# Substitutions in a minibinder against RecX

The binder covers a mostly helical surface of the bacterial regulatory protein RecX, where a patch of leucine and alanine lies among many arginines. The binder itself has 65 residues and three helices. Its second helix lies over the nonpolar patch, its third reaches further along the target, and the loop after its first helix sits near the target's N-terminus.

Target sequence: MSDEPTLRARALRLLARREYSRKELSRRLAPHAASPEELEELLDALAARGQLSDERYAESRVHALTKKYSAARILHELKSKGVDAVVAERAAAEARNTDLERARVAWRRKFKSAPVTREERARQARFLQSRGYSFDVIRAVLNSGEETA

Starting binder sequence: SLLEEMERIAKELEAYVQANPKSDSEVVLSVGTLYIALNRVIRYYKRDNGLYTDEEEERLFKESE

Backbone model:
Amino acid sequence: MSDEPTLRARALRLLARREYSRKELSRRLAPHAASPEELEELLDALAARGQLSDERYAESRVHALTKKYSAARILHELKSKGVDAVVAERAAAEARNTDLERARVAWRRKFKSAPVTREERARQARFLQSRGYSFDVIRAVLNSGEETA
Amino acid sequence: SLLEEMERIAKELEAYVQANPKSDSEVVLSVGTLYIALNRVIRYYKRDNGLYTDEEEERLFKESE
């Protein structure tokens, strides 16, 4: 076996496992690049061949996170990984429309009944807040539990 | 099954790429391209057929990978 893989070989191994944003792949490869020019040329080649795609990264990330997190949290993650705001908003758009229903599912899986005490309500609200749900969504979830009881 | 055959081929493509880590030959570059494309197909196939657990899907994006 050769001593060290090329920058391209390293990139291929990463991309085979999952999609990457350009920014994230650049960060992962930078320690192994002989120069910034080598890295930029490789990233351009991968993008030109469609092997590196912020749009596919965004779609994959939304799919992975949507069972757990609000659209706002997902959008923040995409932007932090360098996905353009327009692309990120488009990818997260359907998740925004389902935030309330997904928050209810997450709440039901974690807590079996509506909160009775202020302490229980605060604990349940903090859980939903940690998943990135808005105050209005959290209130709707916690209040609807009381109504159906 | 189609999934089993795709995974078998992906392993063979990976082995070929790993055996030639410094080569810029057209064959090695083409096999690398196919390796990425096939693994993407495998991932979408699994996702579309509900073959990932939630834990497995989350694991794909761990920072420490």

All structures and binding effects here are computed, not measured. Each mutant is made from and compared with the incumbent, the best design so far.

## Thr33Ser

Q: With Thr33Ser swapped in, does the binder hold the target any differently?

A: Not really; predicted binding is about the same. In the binder's second helix, Thr33 hydrogen-bonds to target Gln51. Serine retains the hydroxyl and that bond, and also bonds to target Arg49, so the threonine methyl seems dispensable. The starting design remains the incumbent.

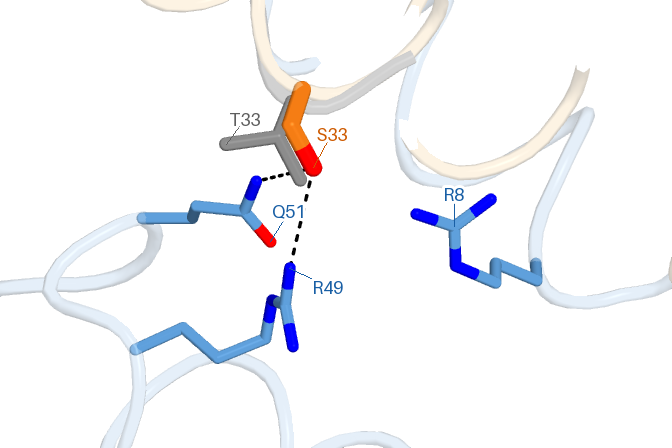
Thr33Ser near target Arg8, Arg49 and Gln51, with the old side chain gray, the new one orange and target residues blue. These views use one predicted model apiece and draw its polar contacts as dashes; the text counts only contacts that most of the models share.

## Tyr35Phe/Glu63Met

Q: What is the verdict on Tyr35Phe/Glu63Met?

A: Neutral; modelled binding is flat. Without its hydroxyl, the second-helix ring at 35 touches target Leu12 as well as Ala16. In the third helix, Met63 trades glutamate's salt bridge with target Arg27 for packing against target Leu65, Tyr69, Arg73 and Glu77. The binder shifts position with no net benefit, and neither substitution is kept.

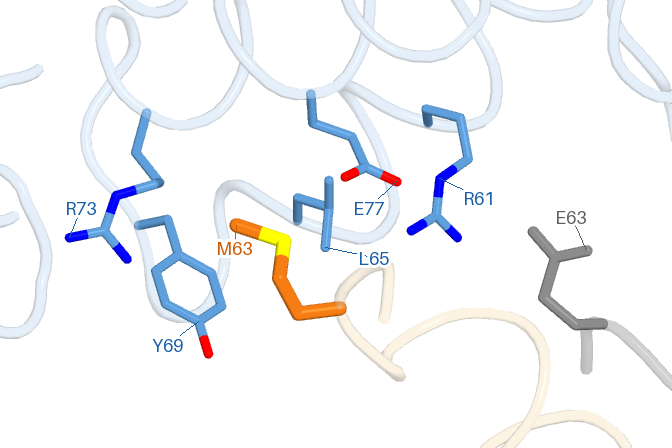
Glu63Met near target Leu65, Tyr69, Arg73 and Glu77, with the old binder overlaid on the new pose.

## Pro21Tyr

Q: Would you expect Pro21Tyr to help the binder engage the target?

A: No, predicted engagement seems unaffected. In the binder's loop, Pro21 rests against target Pro5 and makes backbone hydrogen bonds to target Thr6. Tyrosine keeps the packing but bonds to the backbone of target Asp3 instead, apparently an even exchange. The incumbent stands.

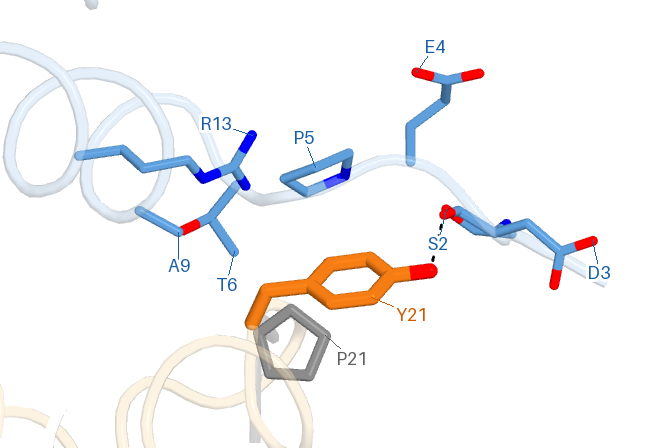
Pro21Tyr near target Asp3, Pro5 and Thr6.

## Ile36Val

Q: Which way does affinity move with Ile36Val?

A: Upward, in the prediction. From the second helix, Ile36 contacts target Leu12, Leu15 and Gln51. Valine, one carbon smaller, keeps both leucines, while target Gln51 now bonds to the backbone of binder Gly32. Binder Tyr35 also reaches target Leu12. The smaller side chain may let the helix settle better on the nonpolar patch. This mutant becomes the incumbent.

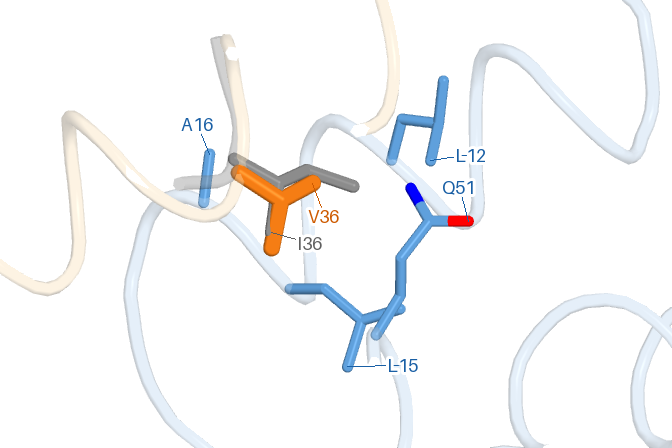
Ile36Val near target Leu12, Leu15, Ala16 and Gln51.

## Glu63Phe

Q: Could you tell me whether Glu63Phe improves affinity?

A: No, computed affinity drops. In the incumbent, Glu63 forms salt bridges with target Arg27 and Lys81, despite the like charge of target Glu24 nearby. Phenylalanine lies against target Arg18 instead, and binder Leu60 and Phe61 lose their contacts with that arginine. The ring may be displacing useful neighbours. It is not kept.

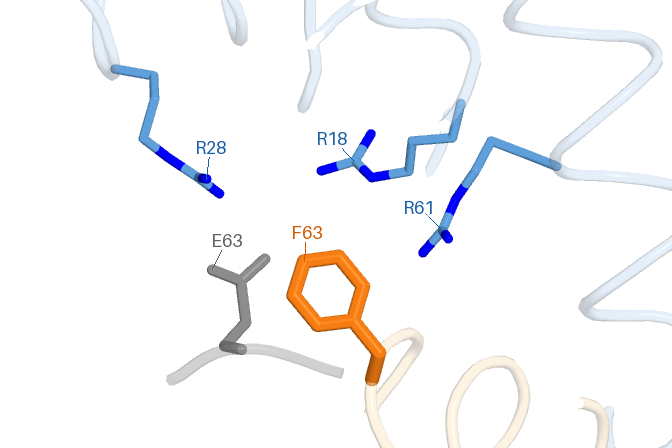
Glu63Phe near target Arg18, Arg28 and Arg61, with the old binder overlaid on the new pose.

## Thr33His/Arg40Tyr

Q: What effect does Thr33His/Arg40Tyr have on affinity?

A: Predicted affinity decreases sharply. Binder His33 touches target Arg49 and Gln51 but lacks threonine's hydrogen bond to that arginine. Further along the second helix, Tyr40 packs against target Glu19 and Arg56, giving up arginine's salt bridge to the glutamate. Packing may be a poor replacement for these polar contacts, though neither substitution can be blamed alone. Both are dropped.

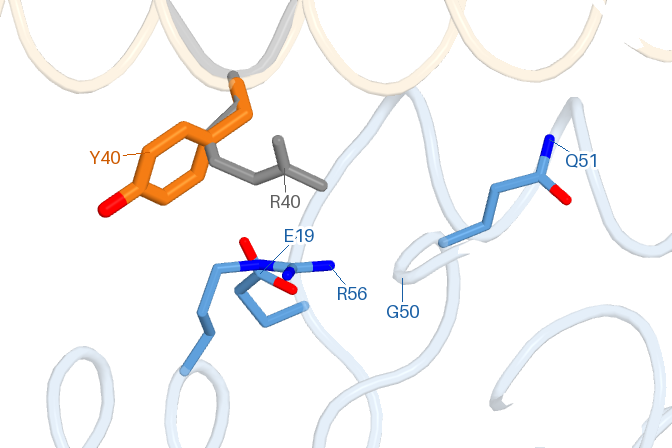
Arg40Tyr near target Glu19, Gln51 and Arg56.

## Arg47Tyr/Glu63Tyr

Q: Does swapping in Arg47Tyr/Glu63Tyr change the binder's hold?

A: Yes, its modelled hold weakens. Second-helix Arg47 pairs with target Glu59 and lies against target His63, whereas tyrosine only grazes the histidine. Binder Tyr63 exchanges glutamate's salt bridges for contact with target Arg18 and Arg61, and binder Asp54 loses its bridge to target Lys67. Lost charge pairing is a plausible cause, but the two effects cannot be separated. The incumbent stays.

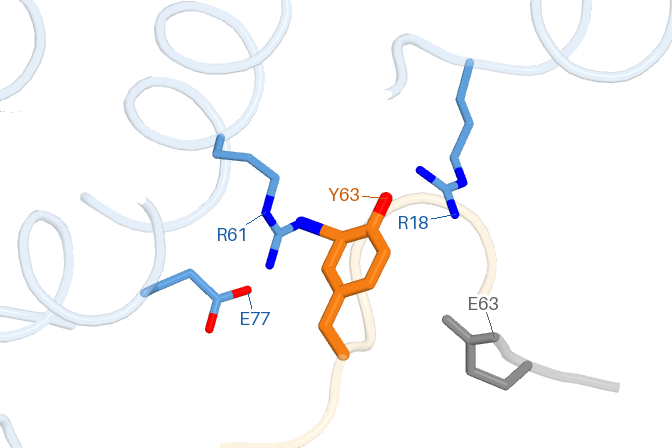
Glu63Tyr near target Arg18, Arg61 and Glu77, with the old binder overlaid on the new pose.

## Thr33Asp/Lys62Trp

Q: What verdict would you give Thr33Asp/Lys62Trp?

A: Neutral; computed binding hardly moves. Where binder Thr33 hydrogen-bonds to target Arg49, aspartate forms salt bridges with both that residue and target Arg8. Third-helix Lys62 only brushes target Arg18, while tryptophan lies against target Ala64, Leu65 and Tyr69. Lost backbone bonds from binder Gly32 and Leu60 may offset these gains. Neither substitution is carried forward.

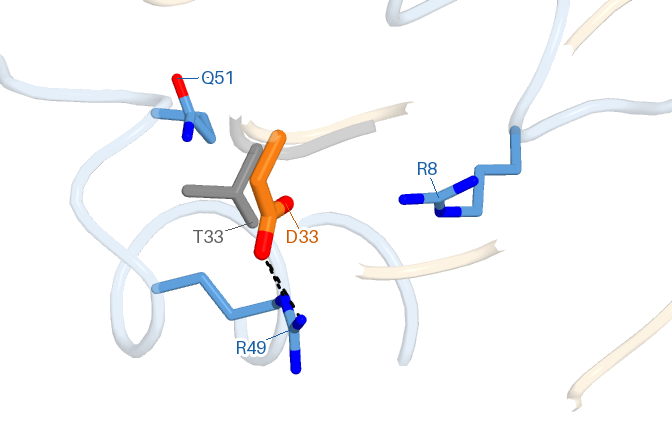
Thr33Asp near target Arg8, Arg49 and Gln51.

## Asn39Phe

Q: Should Asn39Phe help the binder engage RecX?

A: No, engagement looks unchanged in the model. Asparagine and phenylalanine at this second-helix position both rest on target Ala16, so the larger ring finds no additional partner. The incumbent keeps asparagine.

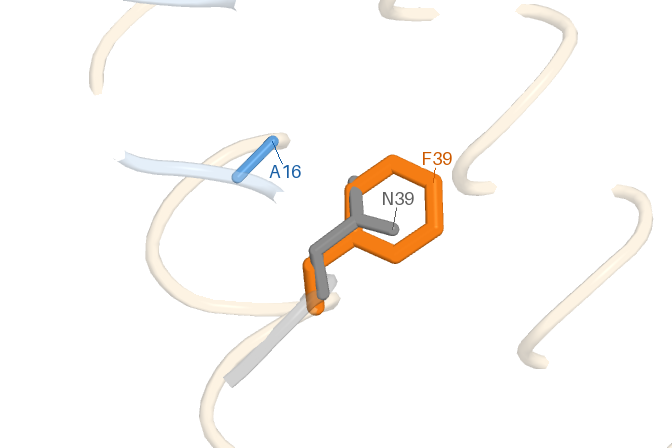
Asn39Phe near target Ala16.

## Phe61Tyr

Q: In which direction does Phe61Tyr move affinity?

A: Nowhere much; predicted affinity stays put. Third-helix Phe61 sits among target Arg18, Tyr57, Ser60, Arg61 and Ala64. Tyrosine keeps most of this packing, and its hydroxyl gains no hydrogen bond, which suggests the two rings do much the same job. Phenylalanine stays.

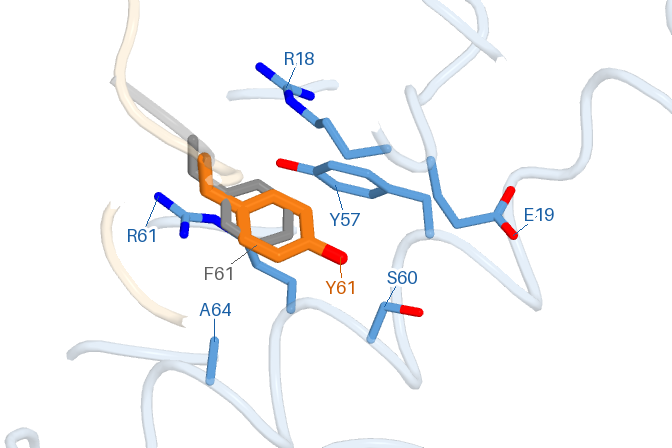
Phe61Tyr near target Arg18, Tyr57, Ser60, Arg61 and Ala64.

## Tyr44Asp

Q: Can you say whether Tyr44Asp improves affinity?

A: No, modelled affinity falls. Second-helix Tyr44 only skims target Glu59, and aspartate makes no lasting target contact. However, binder Arg47 loses its salt bridge to that glutamate. The new negative charge may repel the glutamate or draw the arginine away. The incumbent is unchanged.

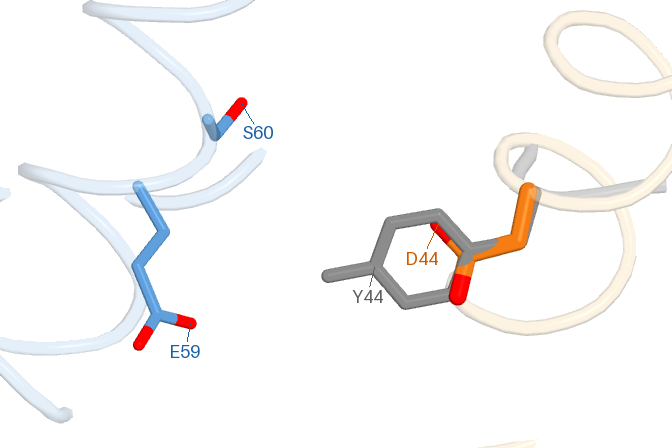
Tyr44Asp near target Glu59 and Ser60.

## Leu29Arg/Phe61Tyr

Q: How does Leu29Arg/Phe61Tyr affect affinity?

A: There is no discernible effect on predicted affinity. Second-helix Leu29 has only glancing contact with target Arg8 and Arg49, and arginine merely brushes the latter. Binder Tyr61 again preserves most of phenylalanine's packing, this time missing target Ala64. Neither substitution is retained.

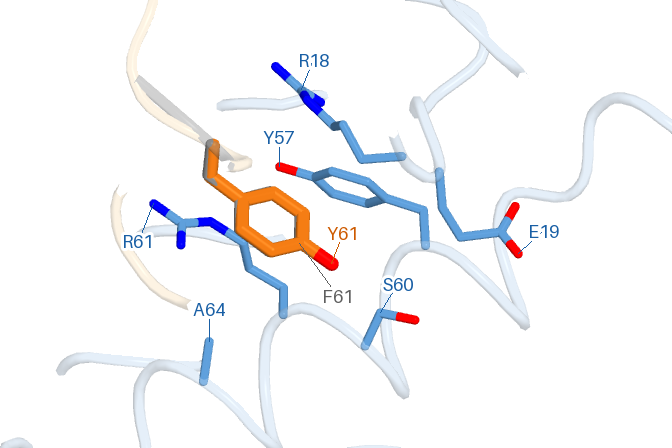
Phe61Tyr beside target Arg18, Tyr57, Ser60 and Arg61.

## Arg43Trp/Glu58Tyr

Q: With Arg43Trp/Glu58Tyr in place, does the binder hold on any differently?

A: Yes, it is predicted to hold less well. Second-helix Arg43 bonds to the backbone of target Ala16, lies along target Arg17 and Arg18, and pairs with target Glu19. Tryptophan replaces all this with packing against target Ser60. In the third helix, Tyr58 trades a salt bridge to target Lys68 for contact with target Leu65. Either loss could contribute, and the incumbent stands.

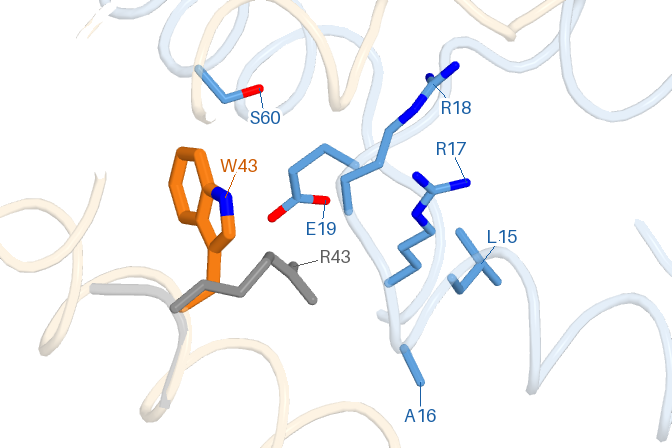
Arg43Trp near target Ala16, Arg17, Arg18, Glu19 and Ser60.

## Gln18Met/Leu60Ile

Q: How would you judge Gln18Met/Leu60Ile for binding?

A: Favourable; computed binding goes up. First-helix Gln18 scarcely reaches target Arg13, whereas the flexible, nonpolar methionine packs against it and target Ala9. In the third helix, Ile60 packs against target Arg18 in place of leucine's backbone bond, and binder Ser64 gains hydrogen bonds to target Arg18 and Arg28. A better fit at either site could explain the gain. Both substitutions pass into the new incumbent.

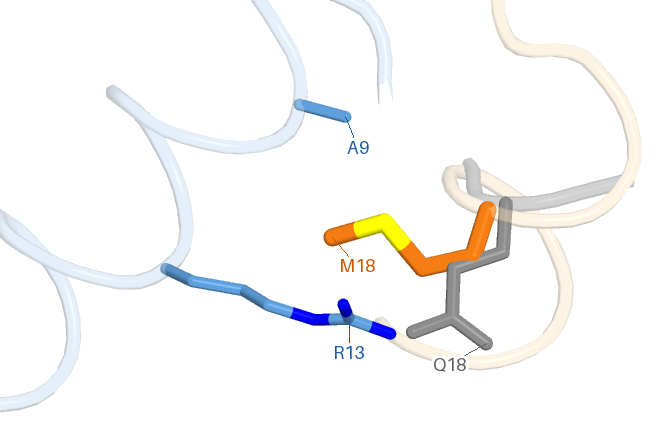
Gln18Met near target Ala9 and Arg13.

## Arg43Lys/Glu58Pro

Q: Would you expect Arg43Lys/Glu58Pro to aid engagement?

A: No, it is predicted to hinder engagement severely. Binder Lys43 keeps the positive charge, but arginine's network gives way to a bond with the backbone of target Arg17. Binder Glu58 hardly touches target Lys68 in this incumbent; proline contacts target Ala64 and Lys67 but, lacking a backbone NH, may distort the third helix. The binder shifts, and either substitution could be responsible. Both are dropped.

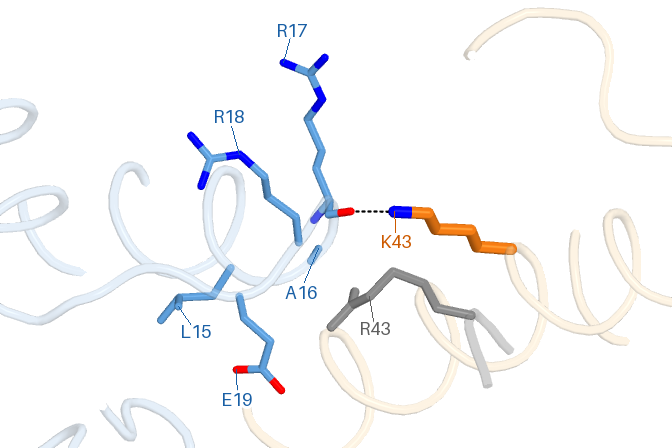
Arg43Lys near target Ala16, Arg17, Arg18 and Glu19.

## Arg43Ala

Q: Which way does Arg43Ala send affinity?

A: Steeply downward, by prediction. Alanine makes no steady target contact, so the hydrogen bond, packing and salt bridge with target Ala16 through Glu19 all vanish. This mutant isolates binder Arg43, whose reach and charged, hydrogen-bonding tip probably let it engage the target's backbone and glutamate together. The incumbent keeps arginine.

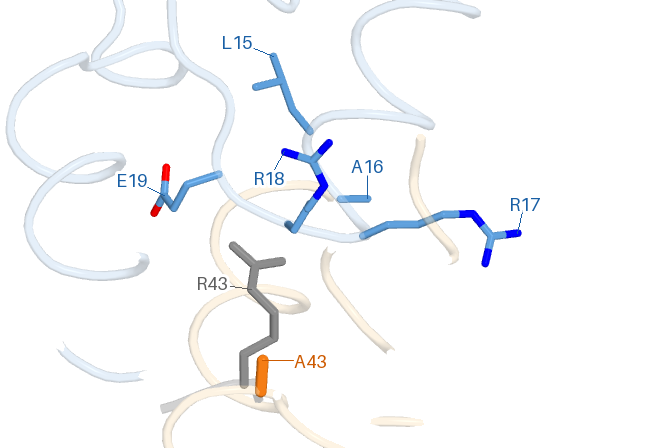
Arg43Ala near target Ala16, Arg17, Arg18 and Glu19.

## Pro21Glu

Q: Could you tell me whether Pro21Glu improves affinity?

A: Yes, predicted affinity improves. In this incumbent's loop, Pro21 only grazes target Thr6. Glutamate bonds to that threonine's side chain and backbone, packs against it and target Ala9, and makes a backbone bond to target Arg8. Binder Ser23 and Asp24 also gain a backbone bond and a salt bridge, respectively, with that arginine. Since tyrosine brings no gain in the starting design, the benefit may depend on glutamate's flexible, polar side chain as well as on removing proline. The substitution is kept.

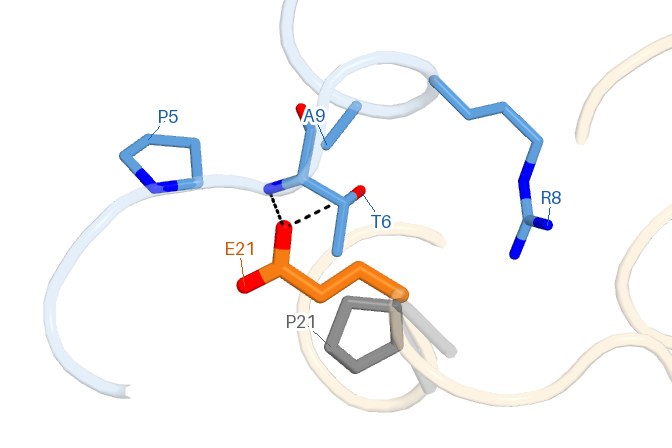
Pro21Glu near target Pro5, Thr6, Arg8 and Ala9.

## Gln18Met/Pro21Glu/Ile36Val/Leu60Ile

The best design overall carries these four substitutions. It ranks far above the start in predicted binding, and its interface is modelled with confidence.

Final binder sequence: SLLEEMERIAKELEAYVMANEKSDSEVVLSVGTLYVALNRVIRYYKRDNGLYTDEEEERIFKESE

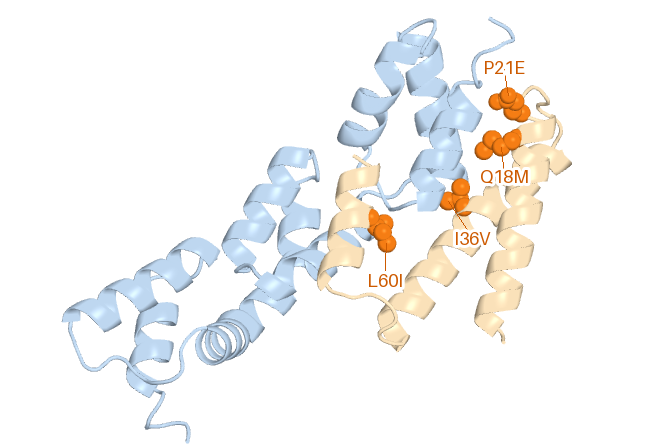
The final complex, with RecX pale blue, the binder pale orange and the side chains that differ from the start as orange spheres.

## What RecX wants from a binder

The predictions favour a second helix anchored by Arg43, which spans target Ala16 through Glu19, with a compact valine at 36 against target Leu12 and Leu15. Near the target's N-terminus they favour glutamate at binder position 21, bonding to target Thr6. The binder's nonpolar Met18 and Ile60, each lying against a target arginine, are supported only as a pair.

In the third helix, either phenylalanine or tyrosine at 61 packs against target Arg18 and Arg61, while the binder's acidic Asp54 and Glu57 pair with target Lys67. Binder positions 33 and 39 tolerate serine and phenylalanine, respectively, without predicted gain.

The predictions argue against removing binder Arg43, placing aspartate at 44 or putting an aromatic ring at 63. Tyrosine in place of binder Arg40 or Arg47 also looks risky, although that evidence comes only from double mutants.